User: The target is a DUF493 domain-containing protein.

Target sequence: MSPKDSNSYESLKERLDAHYTWPNVYLFKFIVPREQSNQVIELLDDTNLKEKYSAKGRFVSFSCEKLVQSSDEVIALYRLMEKIPGIITL

Starting nanobody binder: QVQLQESGGGLVQAGGSLRLSCAASEHSFNIALVGWFRQAPGKEREFVAAIQRILGIPYYADSVKGRFTISRDNAKRTQYLQMSSLKPEDTAVYYCAARSPYYDDDGPFSFDYWGQGTQVTVSS

Here is the predicted structure of the unmutated complex.
Amino acid sequence: MSPKDSNSYESLKERLDAHYTWPNVYLFKFIVPREQSNQVIELLDDTNLKEKYSAKGRFVSFSCEKLVQSSDEVIALYRLMEKIPGIITL
Amino acid sequence: QVQLQESGGGLVQAGGSLRLSCAASEHSFNIALVGWFRQAPGKEREFVAAIQRILGIPYYADSVKGRFTISRDNAKRTQYLQMSSLKPEDTAVYYCAARSPYYDDDGPFSFDYWGQGTQVTVSS
């Protein structure tokens, strides 16, 4: 199995670099179960973090725009956030 | 306005494979996920799989992990669901769906654009 066939983050870097120019303002958006909301707030640590609860309150979406210098910075945040149980990256 | 059209459904033997396709009428900067739901007779619609539109990050329901693979072809505005090792309990109408990044109703499985559905029947 080659790295290109199985390595989602290397393929992600190529797609980010094809789609964006750097530096750029990147929109990060995640949805998590409500019980994980404090973990997201701590990890993102952003005064402009926007939160919105789902209609039944079981999920919360988080949005923030960050100036990023490279695709590697986007991937680094995604790798950190992927550890949160039930997280969906938008 | 996004319009979604499914194809590729049909009758297949247990253990077999099918590939579903979903074509979108246009791309929108505001589409974050495209995916599949299914509804069996007498049951509620359930999430099957989704793929992040630009970046290709996939998500799967536990019931289909390892058997189904979602993929996309952005040039053709098309996404695919490759279904393998099919079981009779996979029999359902399969719906293509799309979610905008700002659509926050009922959590991550609430999608705001829907196709008409395609029947998949898995015989034992």

All structures and binding outcomes here are computed, with no experiment behind them.

Binder Ile54, in CDR2, only grazes target Arg15. Is the I54T variant predicted to weaken or strengthen the association?

Reply: It is predicted to do neither, so the starting design remains the reference. The pose shifts, and Thr54 settles against target Leu12 and Tyr78 while binder Leu55 leaves them. Binder Gln52 likewise replaces Tyr59 in hydrogen bonding to the backbone of target Thr89. These exchanges probably cancel out.

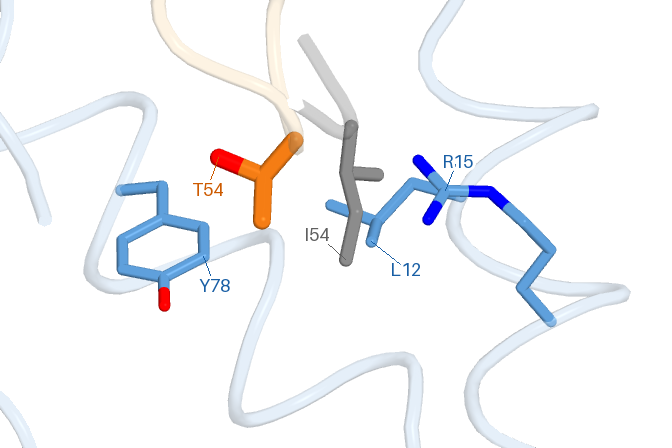
I54T near target Leu12, Arg15 and Tyr78, with the old binder laid onto the new pose, the old side chain gray, the new one orange and target residues blue. Throughout, dashed lines are the polar contacts of just the one model drawn; the text goes by what most predictions agree on, which may be fewer bonds.

User: In CDR3, binder Asp106 rests against target Ala55. Could D106A boost predicted binding?

Reply: Yes, it likely boosts binding greatly, and this variant becomes the reference. In a shifted pose, Ala106 nestles against target Tyr53, Ser54 and Ser61. Binder Phe29 gains target Arg15 and Leu16, though binder Leu55 and Tyr59 lose some contacts. A methyl group plausibly fits close to these target strands, where a carboxylate would be costly to strip of water.

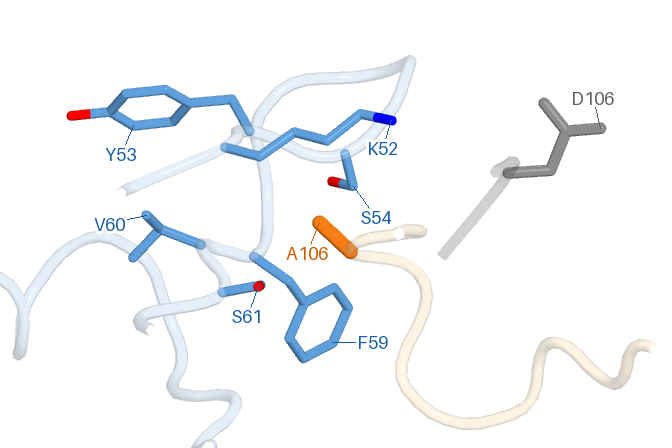
D106A near target Lys52, Tyr53, Ser54 and Ser61, with the old binder laid onto the new pose.

User: Binder Gly56, in CDR2, has no lasting contact with the target. If the binder carried G56T, would its modelled binding get stronger?

Reply: No, it is expected to stay about the same, and the reference is unchanged. Thr56 finds no steady partner either, which probably explains why the added side chain matters so little.

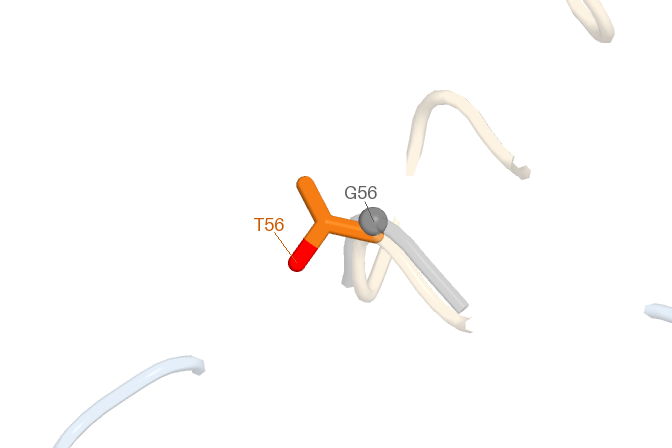
G56T, with no target residue near enough to be drawn.

User: Binder Pro108, in CDR3, lies against target Phe59. Does P108V weaken or strengthen the predicted association?

Reply: It weakens it sharply in the prediction, so Pro108 stays. The variant has no reliable pose from which to read contacts. Proline restricts the backbone, and its ring may both shape the loop and suit the target's aromatic surface in a way valine cannot.

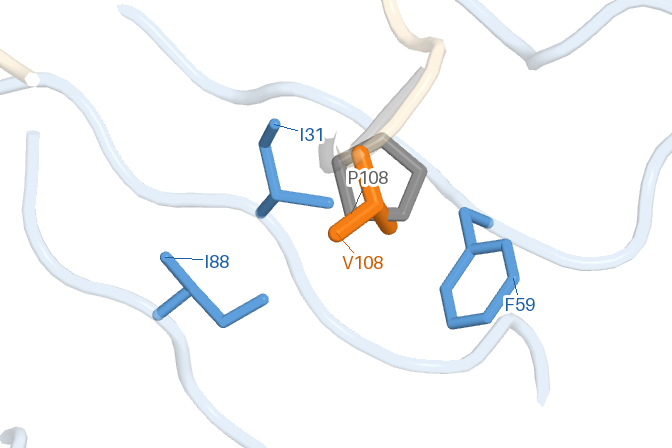
P108V with target Ile31, Phe59 and Ile88.

User: In CDR1, binder Leu33 contacts target Leu90. Could L33P raise the expected affinity?

Reply: No, it likely lowers it a great deal, and Leu33 is kept. This complex cannot be placed with confidence either. Proline shortens the hydrophobic reach and removes a backbone NH, so it may both lose the leucine contact and distort CDR1.

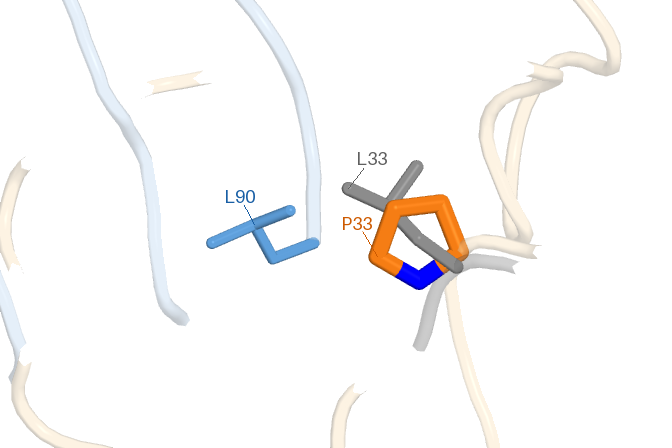
L33P with target Leu90.

User: Binder Gly107, in CDR3, brushes target Ile31 and Ser54. With G107D, would computed binding get stronger?

Reply: Yes, it is predicted to get stronger, making D106A+G107D the reference. Asp107 still only brushes the same residues, so its own contacts do not explain the gain. Binder Pro108 gains target Ile31 and Ile88, and binder Gln52 reaches Ile88 as binder Phe109 leaves it. The aspartate may help indirectly by settling the loop.

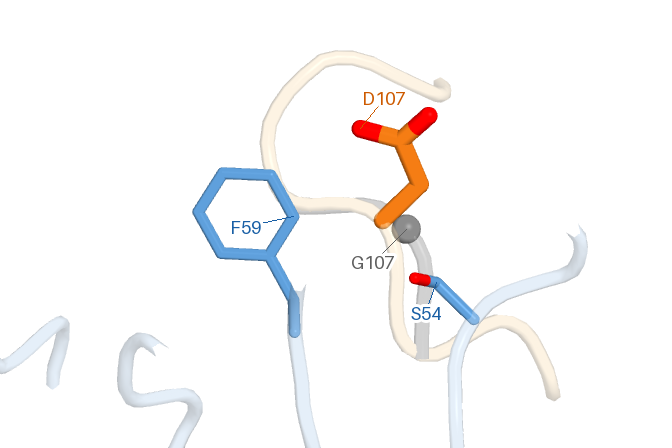
G107D with target Ser54 and Phe59.

User: Binder Asp107 now sits at the edge of target Ile31 and Ser54. Does D107E weaken or strengthen the modelled association?

Reply: It does neither in the model, so Asp107 remains. The longer Glu107 leans on target Ser54, with some reshuffling of contacts around target Ile88 and Phe59. Keeping the negative charge may matter more than the side chain's length.

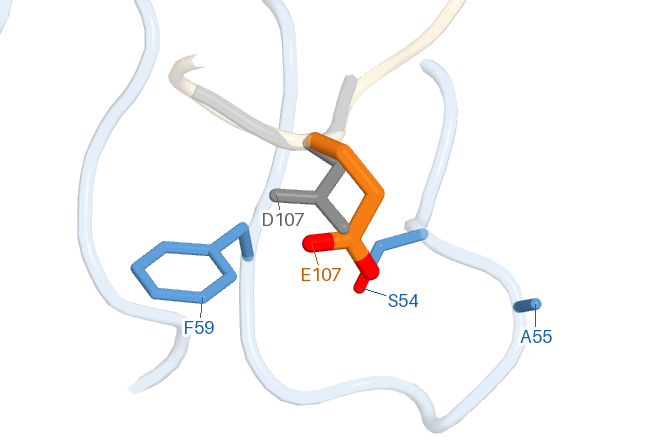
D107E with target Ser54, Ala55 and Phe59.

User: Binder Pro101, in CDR3, hydrogen bonds through its backbone to target Lys29. Could P101R boost predicted binding?

Reply: Yes, it likely does, and the reference becomes P101R+D106A+G107D. Arg101 keeps the bond to Lys29, adds hydrogen bonds to the backbone of target Leu27 and Leu90, and lies along Leu90. The gain probably comes from a long side chain whose donors can reach backbone oxygens, something proline cannot offer.

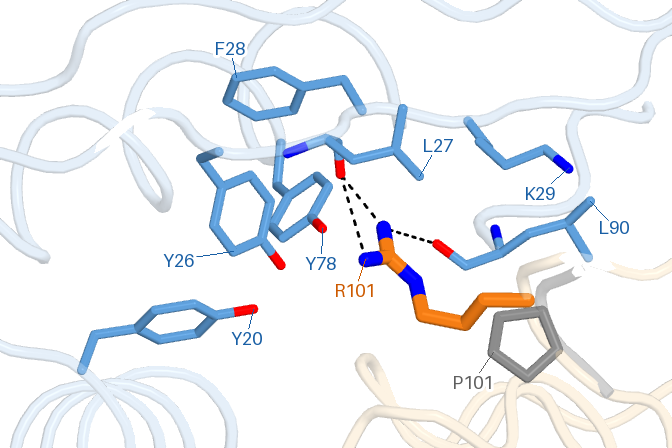
P101R among target residues including Leu27, Lys29 and Leu90.

User: Binder Gly56 still has no steady partner. If the binder carried G56E, would its predicted binding get stronger?

Reply: No, it is expected to stay about the same, so Gly56 is retained. Glu56 does form a salt bridge with target Arg15. Ion pairs at the rim of an interface often repay little more than their cost in hydration and mobility, which may be the case here.

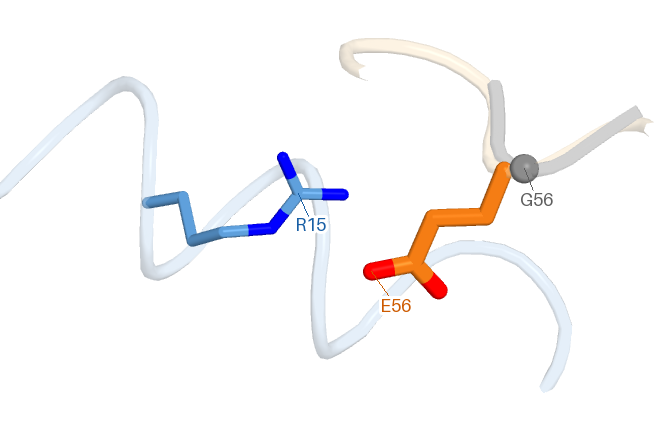
G56E with target Arg15.

User: Binder Arg99, in CDR3, makes only faint contact with target Ile31 and Leu90. Does R99L weaken or strengthen the computed association?

Reply: It is predicted to weaken it greatly, and Arg99 stays. Leu99 just skims Leu90. Although new hydrogen bonds appear elsewhere, binder Arg101 loses its bond to target Lys29, binder Gln52 leaves target Ile88, and binder Ile54 leaves target Tyr78. Arg99 may therefore organize the binding loops despite touching so little itself.

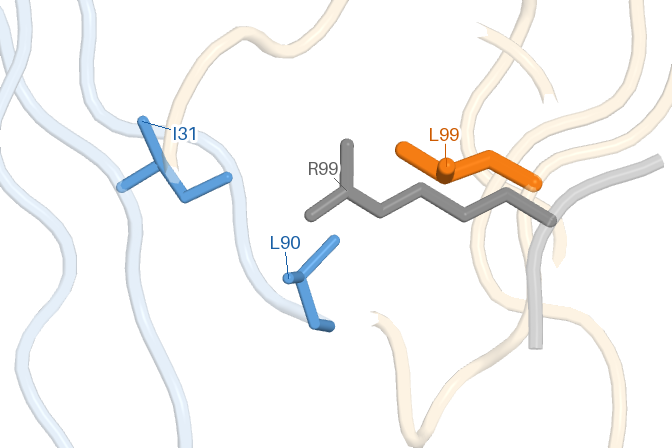
R99L with target Ile31 and Leu90.

User: Binder Asp107 only grazes target Ile31 and Ser54. Could D107L increase the expected affinity?

Reply: No, it likely reduces it, and the reference holds. Leu107 rests on Ser54, but binder Gln52 loses both its contact with target Ile88 and its hydrogen bond to the backbone of target Thr89. A greasy side chain seems not to support the loop arrangement as the acidic ones do.

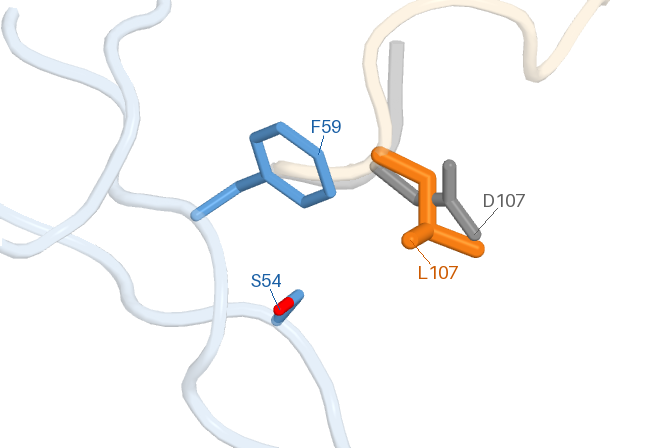
D107L with target Ser54 and Phe59.

User: If that same Asp107, lightly touching target Ile31 and Ser54, took the D107Y mutation, would modelled binding get stronger?

Reply: No, it is predicted to weaken instead, so Asp107 is kept. Tyr107 reaches target Phe59, yet binder Gln52 again lets go of target Ile88 and Thr89, and binder Leu55 leaves target Tyr78. Extra packing here apparently cannot replace an acidic group, though no salt bridge accounts for that preference.

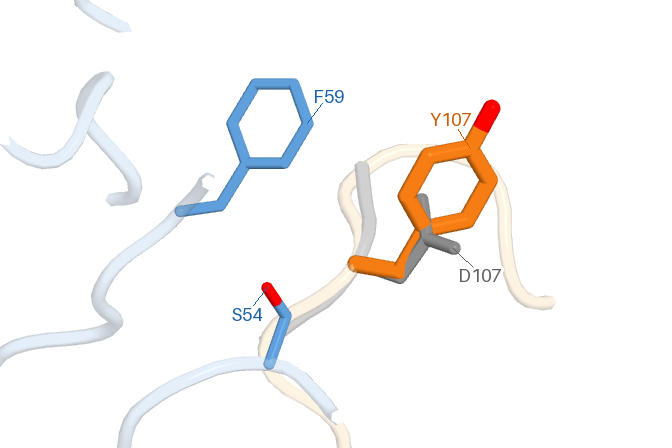
D107Y with target Ser54 and Phe59.

User: Binder Gln52, in CDR2, sits against target Ile88 and hydrogen bonds to the backbone of target Thr89. Does Q52W weaken or strengthen the predicted association?

Reply: It weakens it severely in the model, and Gln52 remains. Trp52 has only a glancing contact with Thr89. Binder Ile54 loses its backbone bond to target Arg15, and binder Leu55 comes off target Tyr78 and Thr89. The indole is probably too bulky for a place that suits a slim amide, and pushes CDR2 away.

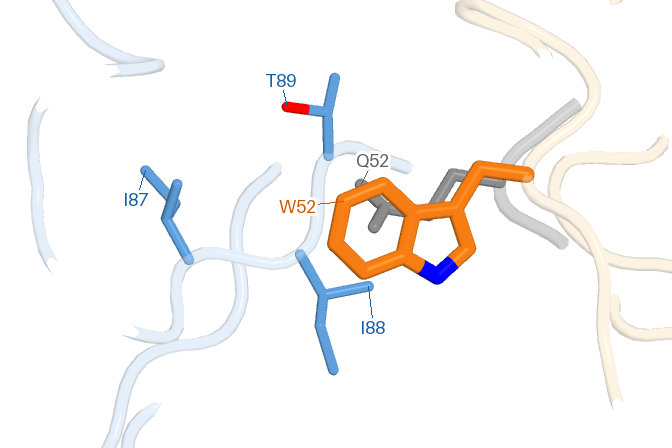
Q52W with target Ile87, Ile88 and Thr89.

User: Binder Ala106 fits against target Tyr53, Ser54, Val60 and Ser61. Could A106G boost computed binding?

Reply: No, it likely reduces binding, so Ala106 stays. Gly106 hovers near the same patch without firm contact, and binder Asp104 switches its salt bridge from target Lys52 to Lys29. This suggests that alanine does more than remove a charge: its methyl fills space and may also steady the backbone.

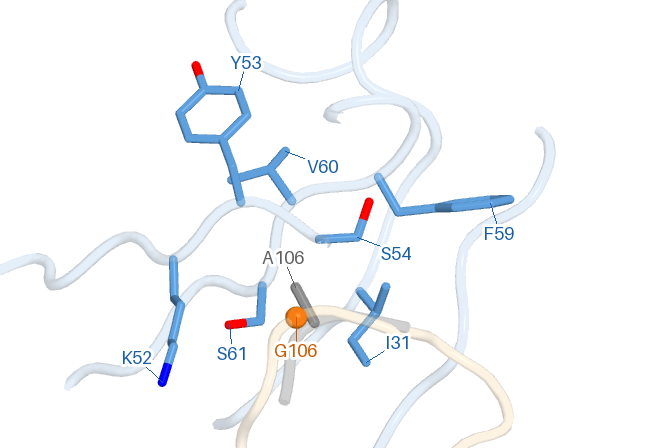
A106G among target residues including Tyr53, Ser54, Val60 and Ser61.

User: Binder Tyr59, in CDR2, leans on target Ile88. With Y59H, would predicted binding get stronger?

Reply: No, it is expected to weaken, and Tyr59 is retained. His59 only skims target Ile87 and Ile88, and binder Ala106 loses target Val60. The smaller, more polar ring probably covers this hydrophobic loop less well.

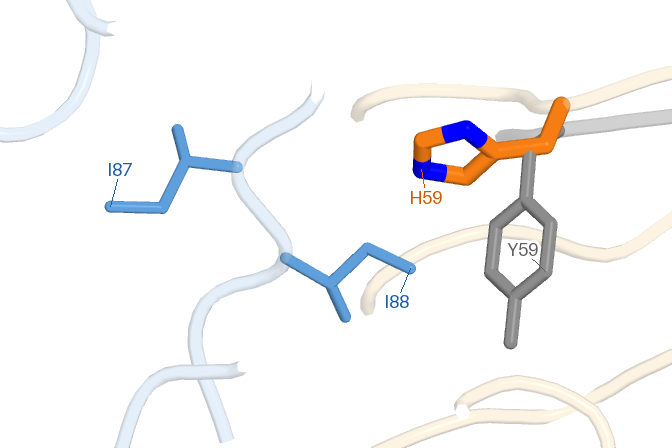
Y59H with target Ile87 and Ile88.

User: In the current reference, binder Leu33 contacts target Ile88 and Leu90. Does L33Y weaken or strengthen the modelled association?

Reply: It is predicted to weaken it by a wide margin, so Leu33 stays. Tyr33 keeps Leu90 but loses Ile88. Binder Tyr59 also leaves Ile88, binder Gln52 loses its bond to target Thr89, and binder Leu55 leaves target Tyr78. The larger ring probably crowds the neighboring CDR2 out of place.

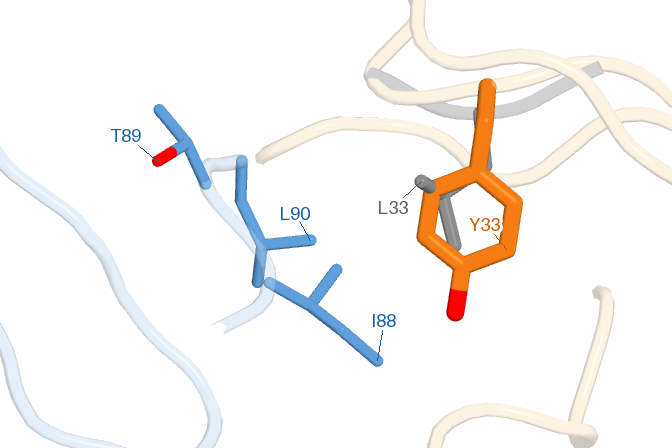
L33Y with target Ile88, Thr89 and Leu90.

User: Binder Ala106 is still seated on target Tyr53, Ser54, Val60 and Ser61. Could A106R raise the predicted affinity?

Reply: No, it likely cuts it sharply, and the reference is unchanged. Arg106 touches much of the same patch and hydrogen bonds to the backbone of Tyr53, but brings its positive charge close to target Lys52. Binder Asp104 loses its backbone bond to that lysine, and the CDR2 hydrogen bonds rearrange. Repulsion and bulk probably outweigh the new contacts.

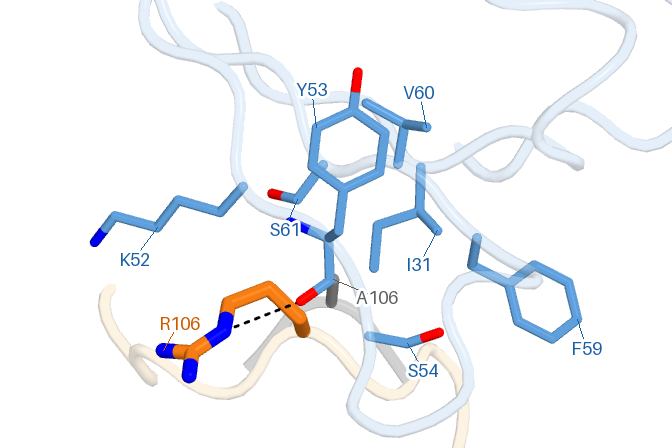
A106R among target residues including Lys52, Tyr53, Ser54 and Ser61.

User: Binder Ile57, in CDR2, has no consistent target contact in the reference. If the binder carried I57L, would computed binding get stronger?

Reply: No, it is predicted to stay level, and Ile57 is kept. Leu57 merely grazes target Met1, so this conservative swap seems too peripheral to matter.

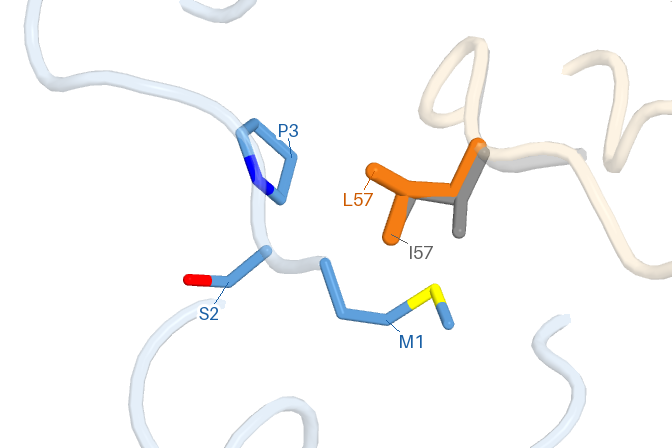
I57L with target Met1, Ser2 and Pro3.

User: Binder Tyr103, in CDR3, lightly touches target Lys29. Does Y103F weaken or strengthen the predicted association?

Reply: It does neither in the prediction, so Tyr103 remains. Phe103 makes the same faint contact, suggesting that the hydroxyl contributes little.

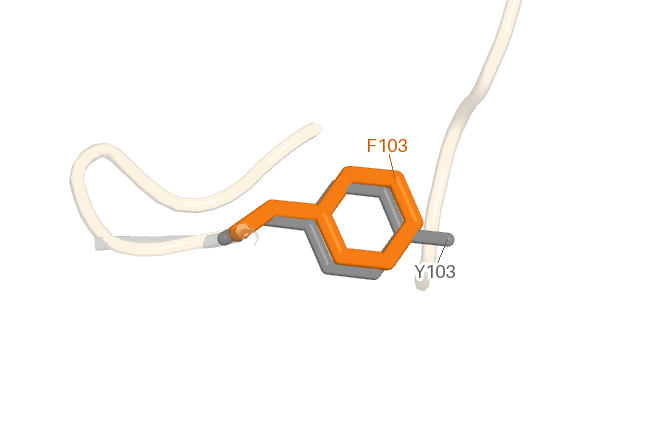
Y103F, with no target residue near enough to be drawn.

User: Which design is best overall?

Reply: It is P101R+D106A+G107D, with all its mutations in CDR3. It is predicted to bind far better than the starting nanobody, and its interface is modelled with confidence.

Final sequence: QVQLQESGGGLVQAGGSLRLSCAASEHSFNIALVGWFRQAPGKEREFVAAIQRILGIPYYADSVKGRFTISRDNAKRTQYLQMSSLKPEDTAVYYCAARSRYYDDADPFSFDYWGQGTQVTVSS

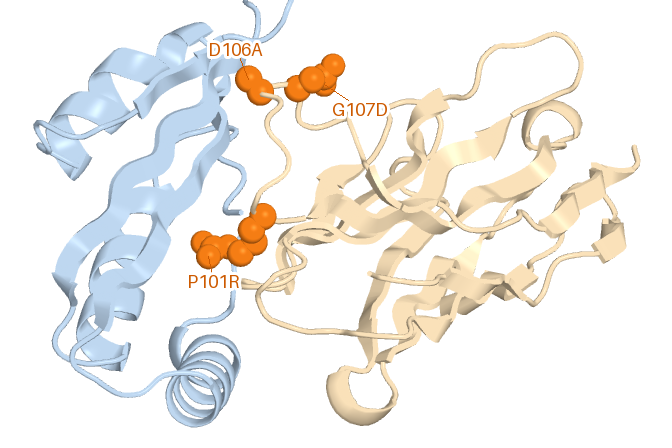
The whole final complex, with the target pale blue, the binder pale orange and the side chains that differ from the start as orange spheres.

User: What does this target want from a binder?

Reply: The predictions favor closely fitted hydrophobic contact combined with hydrogen bonds to the target's backbone. Around target Ile88, Thr89 and Leu90, that means a medium aliphatic side chain at binder Leu33, a slim amide at Gln52 and an aromatic ring at Tyr59. Binder Arg101 supplies a long donor for the backbone of target Leu27 and Leu90. On the target's helices, binder Phe29, Ile54 and Leu55 provide nonpolar cover, although threonine is tolerated at position 54 in the starting design.

Near target Tyr53 and Phe59, the predictions favor a compact CDR3 with alanine at binder position 106, an acidic residue at 107 and proline at 108. They also favor keeping binder Arg99, whose role may be structural. The mutations tried at binder positions 56, 57 and 103 make little predicted difference.

They disfavor large aromatics at binder positions 33 and 52, proline at 33, histidine at 59, leucine at 99, charge or glycine at 106, leucine or tyrosine at 107, and valine at 108. A new contact alone does not ensure better predicted binding, particularly when it comes at the cost of CDR2's hold on target Ile88 and Thr89.